Researcher: What is the target, and where does the binder sit on it?

Modeller: It is a protein with a ribosomal eL8/eL30/eS12/Gadd45 domain. The site spans a helix, rich in charged side chains, and the strands and loops beside it. All structures and outcomes here are computed predictions, with no experimental check.

Researcher: The target sequence is MSDLNKLIKAKVKEGKVIMGYGEVLKLLKTQKLKKVVYANNLPADKIKMIEHNSKISKTDIEEYQGNGMDLGLVCGKPFSVGVIAIKGSEK

The starting nanobody, numbered sequentially rather than by an antibody scheme, is QVQLVESGGGSVQAGGSLRLSCAASGYISDFLSVGWFRQAPGKEREGVAALRVVLEKPYYADSVKGRFTVSLDNAKNTVYLQMNSLKPEDTALYYCAAGNKPSPGELSGSRYEYWGQGTQVTVSA

In silico complex, binder last:
């Protein structure tokens, strides 16, 4: 199991994962997130948009080595998930 | 429909430096990644350096880390490869590439859709 998969599964269990391109983009425009992860089949225009907003918010961003169904599975969902955000720690 | 043209290749003694340029006919900002590949005679083409365009995040092969620097000048629509501390093993035909395809990594050739014709770099002992 990859370190990224372990992080995602842990953060899903903690209720700290936001799923969906639109919701993640909205959050990126207003705050720094711990990490954004996108499926490797996300269309390039969407990838560029989340990259742009991640750069502005100084959020770490990573390409998942799998498609949207693979990312959905790691998130415990029976459907494709193109983008997720992992929220920062609440202390 | 994007054409890529490399320049700046040449011959240099070991320890020397060269700067390669890659001019594009279309906007480089339209791509996720731009990069440099090289192929020595009798060897497979290998990724050398790449840049995630929007993030301005560079990626390097282990063999060139600390010696090569990839950069982008958006105003000139040009990608550069600064090559320092050159070694004879760096001798190769160097290709510029740009693309948007999914891939296992930034230095994988399968990510890149457009390729230049290459510029020769020769490093003598």
């Amino acid at each position: 199991m990859s370190d990224l998969n372990k992080l995602i599964k842990a953060k899903v269990k903690e209720g700290k994962v936001i799923m969906g391109y639109g919701e993640v983009l909205k959050l990126l425009k207003t705050q720094k997130l711990k990490k954004v992860v996108y499926a490797n089949n996300l269309p390039a225009d969407k990838i560029k948009m989340i990259e742009h907003n991640s750069k502005i918010s100084k959020t770490d961003i990573e390409e998942y080595q799998g498609n949207g169904m693979d990312l959905g599975l790691v998130c415990g969902k029976p459907f494709s998930v193109g983008v997720i955000a992992i929220k920062g720690s609440e202390k | 429909q994007v054409q890529l043209v490399e320049s700046g290749g040449g011959s240099v003694q070991a320890g020397g430096s060269l700067r390669l340029s890659c001019a594009a006919s279309g906007y480089i900002s339209d791509f996720l990644s731009v990069g440099w590949f090289r192929q020595a005679p009798g060897k497979e083409r290998e990724g050398v350096a790449a840049l995630r365009v929007v993030l301005e995040k560079p990626y390097y092969a282990d063999s060139v880390k600390g010696r090569f620097t990839v950069s982008l000048d958006n105003a000139k629509n040009t990608v550069y490869l600064q090559m320092n501390s050159l070694k004879p093993e760096d001798t190769a035909l160097y290709y510029c590439a740009a693309g948007n395809k999914p891939s296992p990594g930034e230095l994988s050739g399968s990510r890149y859709e457009y390729w230049g014709q290459g510029t020769q770099v020769t490093v003598s002992a």

We'll call the best design so far the parent. What does L55H/R111N do? In CDR2, L55 rests against target E51 and I61, while R111 in CDR3 forms a salt bridge with target E63.

Modeller: The mutant is a far poorer predicted binder, with no reliable pose. A hydrophobic contact and a charge pair are altered together, so neither can be singled out.

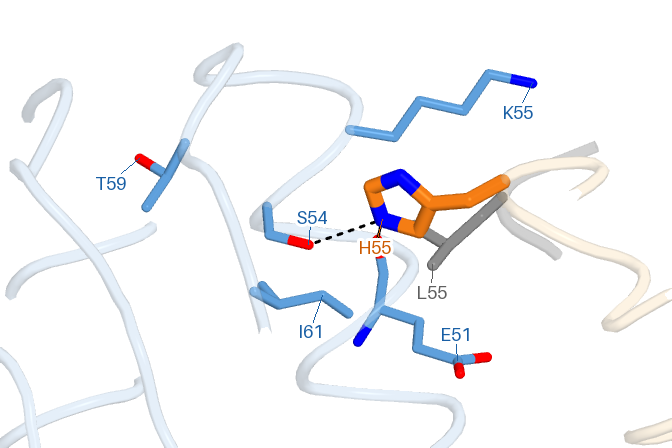
L55H near target E51, K55 and I61, with the old side chain gray, the new one orange and target residues blue. Each close-up shows one of several predicted models, with close polar atoms joined by dashes; the discussion ignores those that don't recur across predictions.

Researcher: And R52Q? This CDR2 arginine hydrogen-bonds to target Y38, lies against E51 and forms salt bridges with E51 and E63.

Modeller: It is predicted to diminish binding sharply, and its placement becomes uncertain. Glutamine is shorter and neutral, so it probably cannot stand in for a positive group joining those acidic side chains.

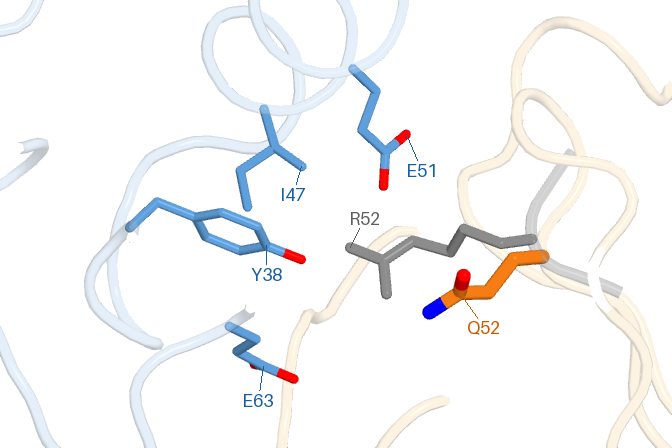
R52Q near target Y38, E51 and E63.

Researcher: In CDR1, F31 grazes target K48 and L32 leans on target I47. How does F31T/L32P fare?

Modeller: It underperforms badly in silico, without a trustworthy pose. Threonine removes an aromatic ring and proline restricts the backbone, and either might distort the loop.

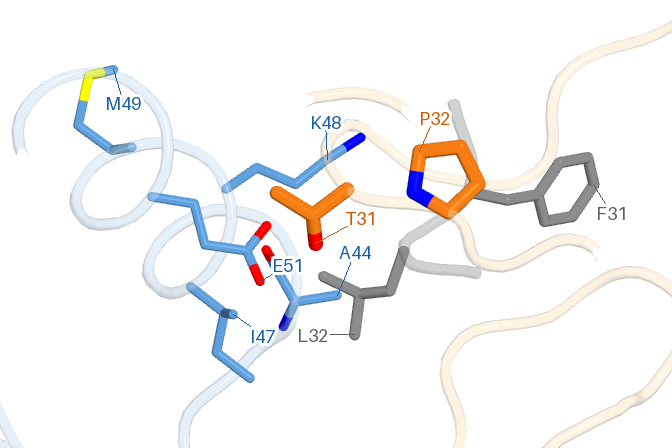
F31T/L32P laid onto the parent's pose, near target I47 and K48.

Researcher: What about R111S alone, at the salt bridge to target E63?

Modeller: It is about level by the score, so the parent stays. Serine makes no lasting contact, while the binder's P102 gains one with target I47. The bridge seems dispensable, perhaps because the binder's R52 also pairs with E63.

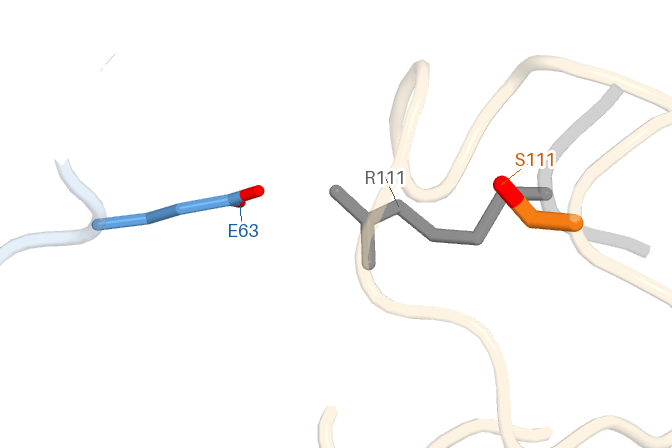
R111S near target E63.

Researcher: Then L55S/R111N, again changing the leucine against target E51 and I61 and the arginine paired with E63?

Modeller: This is far inferior by the score and has no dependable pose. Since R111 could become serine at little cost, losing the leucine is the likelier cause, although asparagine is untested alone.

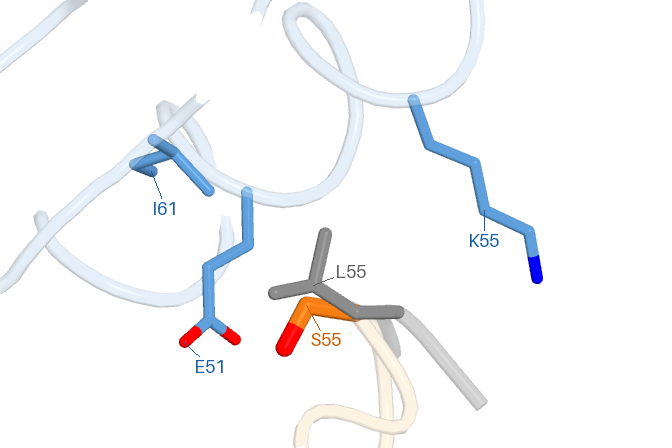
L55S near target E51, K55 and I61.

Researcher: P104 in CDR3 only brushes target Q65. What happens with P104H?

Modeller: Predicted binding is essentially unchanged, and the parent is kept. Histidine finds no steady partner, suggesting that neither side chain offers the target much.

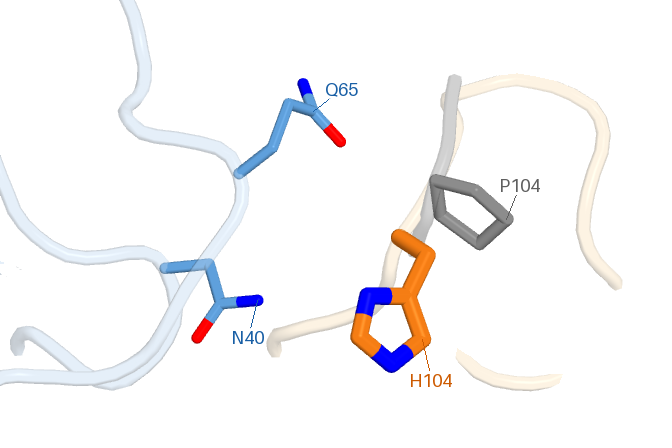
P104H near target N40 and Q65.

Researcher: And L32S/P104D, replacing the leucine on target I47 and that proline near Q65?

Modeller: The mutant is a much poorer predicted binder and cannot be placed with confidence. Serine may be too small and polar to cover I47, but the aspartate also adds negative charge not far from target E63.

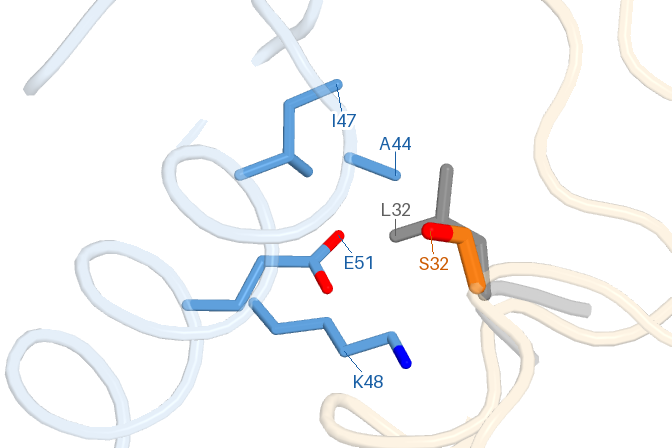
L32S near target A44, I47 and K48.

Researcher: Consider S33D/V54I. S33 has no steady contact. V54 sits against target K48, E51 and H52, and has a backbone hydrogen bond to K55.

Modeller: It outperforms the parent in silico and replaces it. I54 keeps the valine's contacts, and D33 makes no lasting ones. Elsewhere, the binder's N100 gains a hydrogen bond to target K48, and P102 meets target I47. Isoleucine may fill the helix surface more fully, or aspartate may influence the loops; the credit cannot be divided.

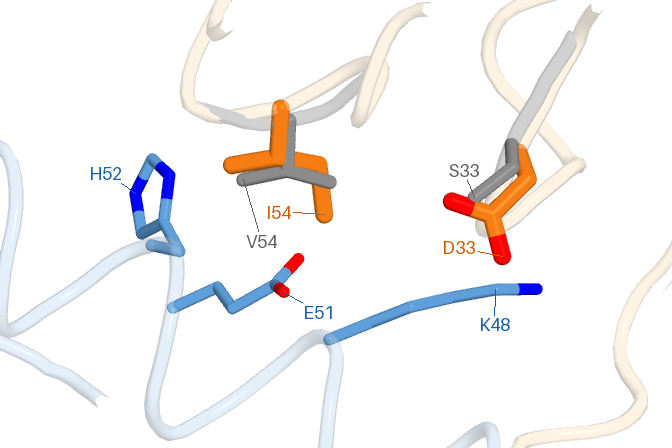
S33D/V54I, with target K48, E51 and H52.

Researcher: What does F31I do, given the phenylalanine's slight contact with target K48?

Modeller: It is predicted to diminish binding greatly, leaving no reliable pose. So faint a contact doesn't explain that. The ring may instead support the shape of CDR1.

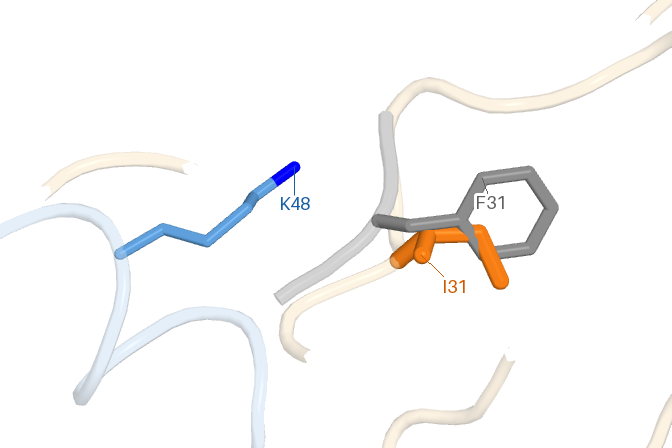
F31I near target K48.

Researcher: S103 in CDR3 lightly touches target N40 and E63. How about S103G?

Modeller: The mutant is superior by the score and becomes the parent. Glycine makes the same faint contacts, so they don't account for the gain. It may let the loop adopt a more comfortable backbone shape.

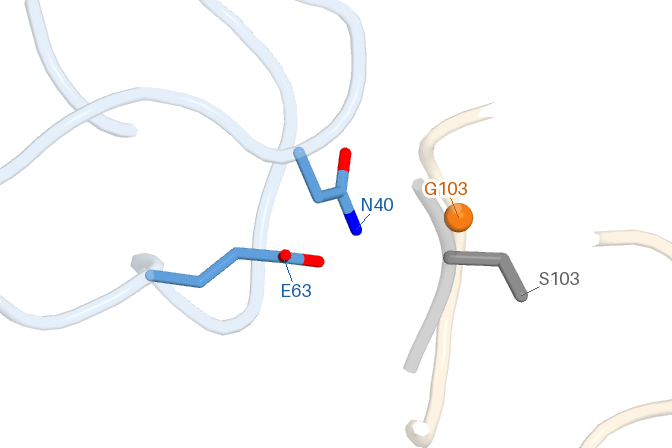
S103G near target N40 and E63.

Researcher: What of L55H by itself, where leucine meets target E51 and I61?

Modeller: It underperforms by a wide margin in silico. Histidine keeps those contacts, reaches target K55, and hydrogen-bonds to target S54 and the E51 backbone. The binder's L32 also gains contact with target A44. But its E56 loses a salt bridge to K55, R52 no longer lies against E51, and N100 leaves A44. The polar ring seems to fit at its neighbours' expense.

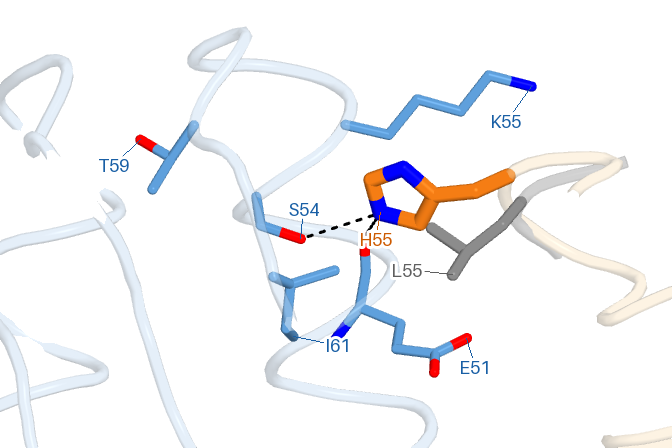
L55H near target E51, S54, K55 and I61.

Researcher: And P104G? In this parent the proline has no steady contact with the target.

Modeller: It is predicted to boost binding greatly and is carried forward. Glycine only skims target E63 and Q65, but in this new parent the backbone of the neighbouring G103 hydrogen-bonds to E63. Consecutive glycines plausibly let CDR3 bend closer to the target, a freedom histidine would not have offered.

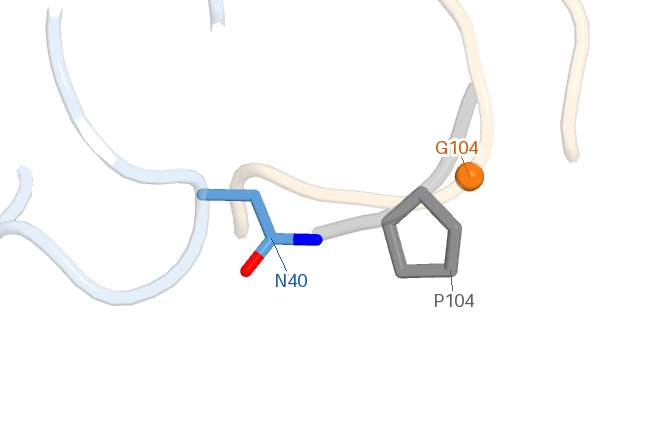
P104G near target N40.

Researcher: What about F31K/L32Y? F31 still grazes target K48, and L32 now rests on both I47 and K48.

Modeller: That is a far poorer predicted binder, with an uncertain pose. Lysine brings positive charge near K48, and tyrosine may crowd the helix. Either could be responsible.

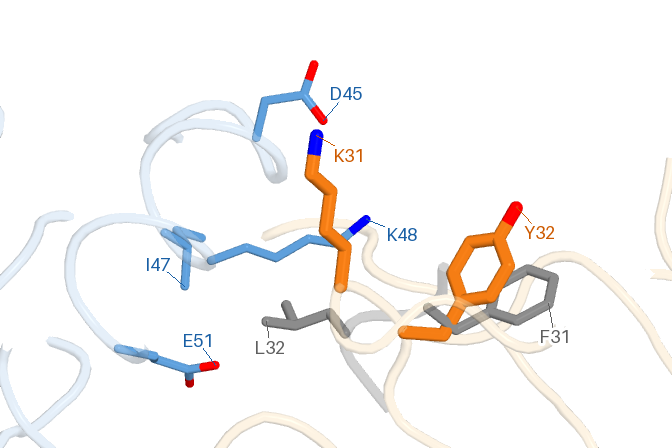
F31K/L32Y laid onto the parent's pose, near target I47, K48 and E51.

Researcher: How does L55R/G105L compare? L55 lies against target E51 and I61, and G105 just reaches target Q65.

Modeller: By the score it is far inferior. Arginine keeps the leucine's contacts and adds a salt bridge to E51, the binder's L32 gains target A44, and L105 has no steady contact. The new bridge doesn't rescue the pair. Arginine may suit I61 poorly, or losing glycine may stiffen CDR3.

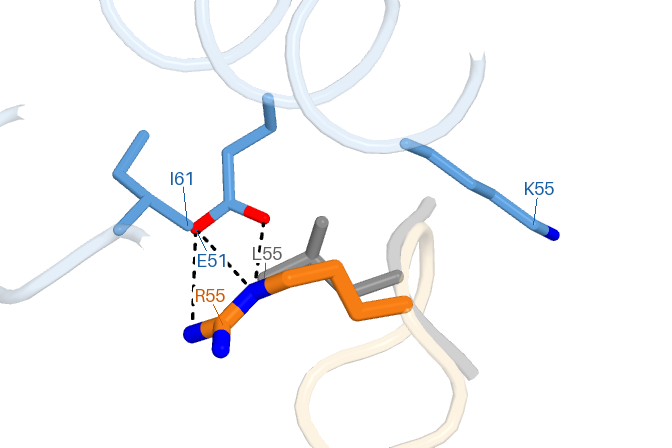
L55R near target E51, K55 and I61.

Researcher: And L32F alone, at the leucine against target I47 and K48?

Modeller: Predicted binding is heavily diminished. The ring keeps both contacts and extends to target E51, while the binder's N100 loses target A44. Extra bulk probably shifts the fit, so being hydrophobic is not enough here.

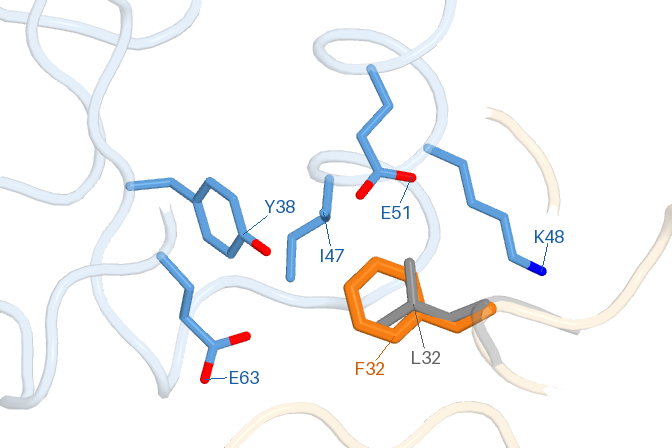
L32F near target I47, K48 and E51.

Researcher: N100 in CDR3 touches target A44 and hydrogen-bonds to target K48. What does N100K do?

Modeller: It underperforms in silico. Lysine retains the A44 contact but loses the hydrogen bond, although the binder's S29 backbone gains one to K48. Asparagine can accept a hydrogen bond from K48, whereas another lysine cannot and would probably repel it.

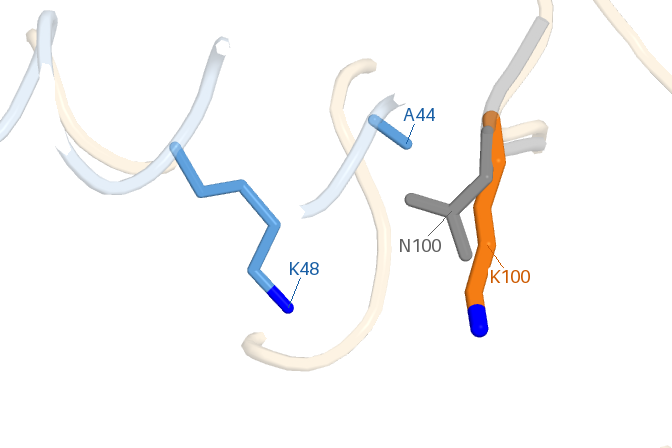
N100K near target A44 and K48.

Researcher: What about G103A, where the backbone hydrogen-bonds to target E63?

Modeller: The mutant is a much poorer predicted binder. Alanine makes no lasting contact, and the binder's P102 loses its contact with target N40. Glycine also outperformed serine here, so even a small side chain seems to hinder the loop's close approach.

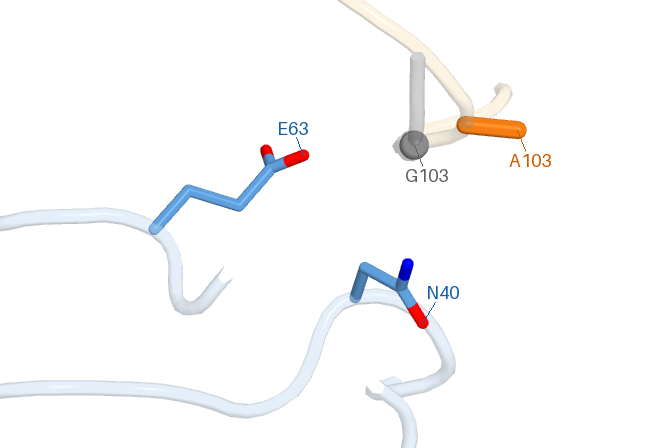
G103A near target N40 and E63.

Researcher: And I54D? The isoleucine sits against target K48, E51 and H52, with its backbone bonded to K55.

Modeller: It is predicted to diminish binding severely, and no convincing pose emerges. Aspartate likely gives up nonpolar packing and puts a negative charge beside E51.

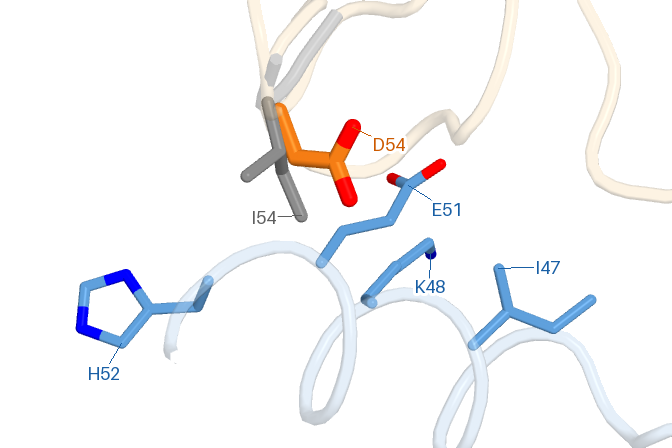
I54D laid onto the parent's pose, near target K48, E51 and H52.

Researcher: How does F31V/P102A fare? F31 brushes target K48, and P102 rests against target N40 and I47.

Modeller: It is inferior by the score. Valine still grazes K48, and alanine keeps N40 but loses I47. That loss may matter, though the F31I result makes the missing aromatic ring suspect too.

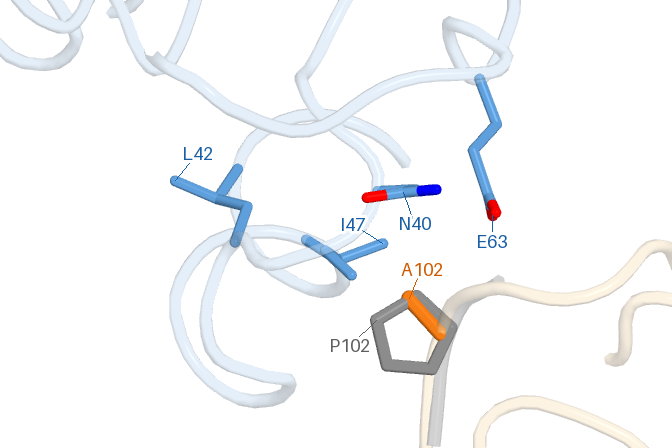
P102A near target N40, I47 and E63.

Researcher: Which design is best overall?

Modeller: The one carrying S33D/V54I/S103G/P104G. It is a far better predicted binder than the start, and its interface is modelled with confidence.

Its sequence is QVQLVESGGGSVQAGGSLRLSCAASGYISDFLDVGWFRQAPGKEREGVAALRVILEKPYYADSVKGRFTVSLDNAKNTVYLQMNSLKPEDTALYYCAAGNKPGGGELSGSRYEYWGQGTQVTVSA

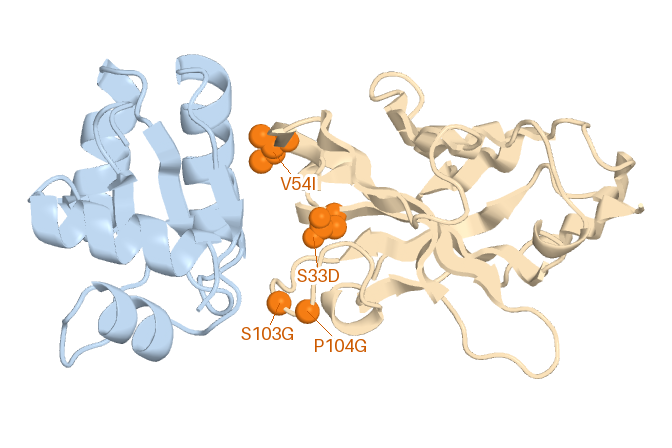
The whole final complex, with the target pale blue, the binder pale orange and side chains that differ from the start as orange spheres.

Researcher: So what does this target want from a binder?

Modeller: The predictions favor well-fitted aliphatic side chains along the target helix: the binder's L32 on I47 and K48, I54 on K48, E51 and H52, and L55 on E51 and the nearby strand's I61. Among polar contacts, they favor the binder's R52 reaching target Y38, E51 and E63, and N100 as a neutral partner for target K48. The binder's D30 backbone also bonds to K48 and its E56 pairs with target K55, though neither was varied. Its R111 salt bridge looks optional.

In CDR3, they favor glycines at 103 and 104, with the G103 backbone meeting target E63 and P102 against target N40 and I47. F31 is best kept despite its faint contact. The changes to avoid at binder positions are aromatic bulk at 32, loss of the positive charge at 52, an acid at 54, polar replacements at 55, lysine at 100 and even a small side chain at 103.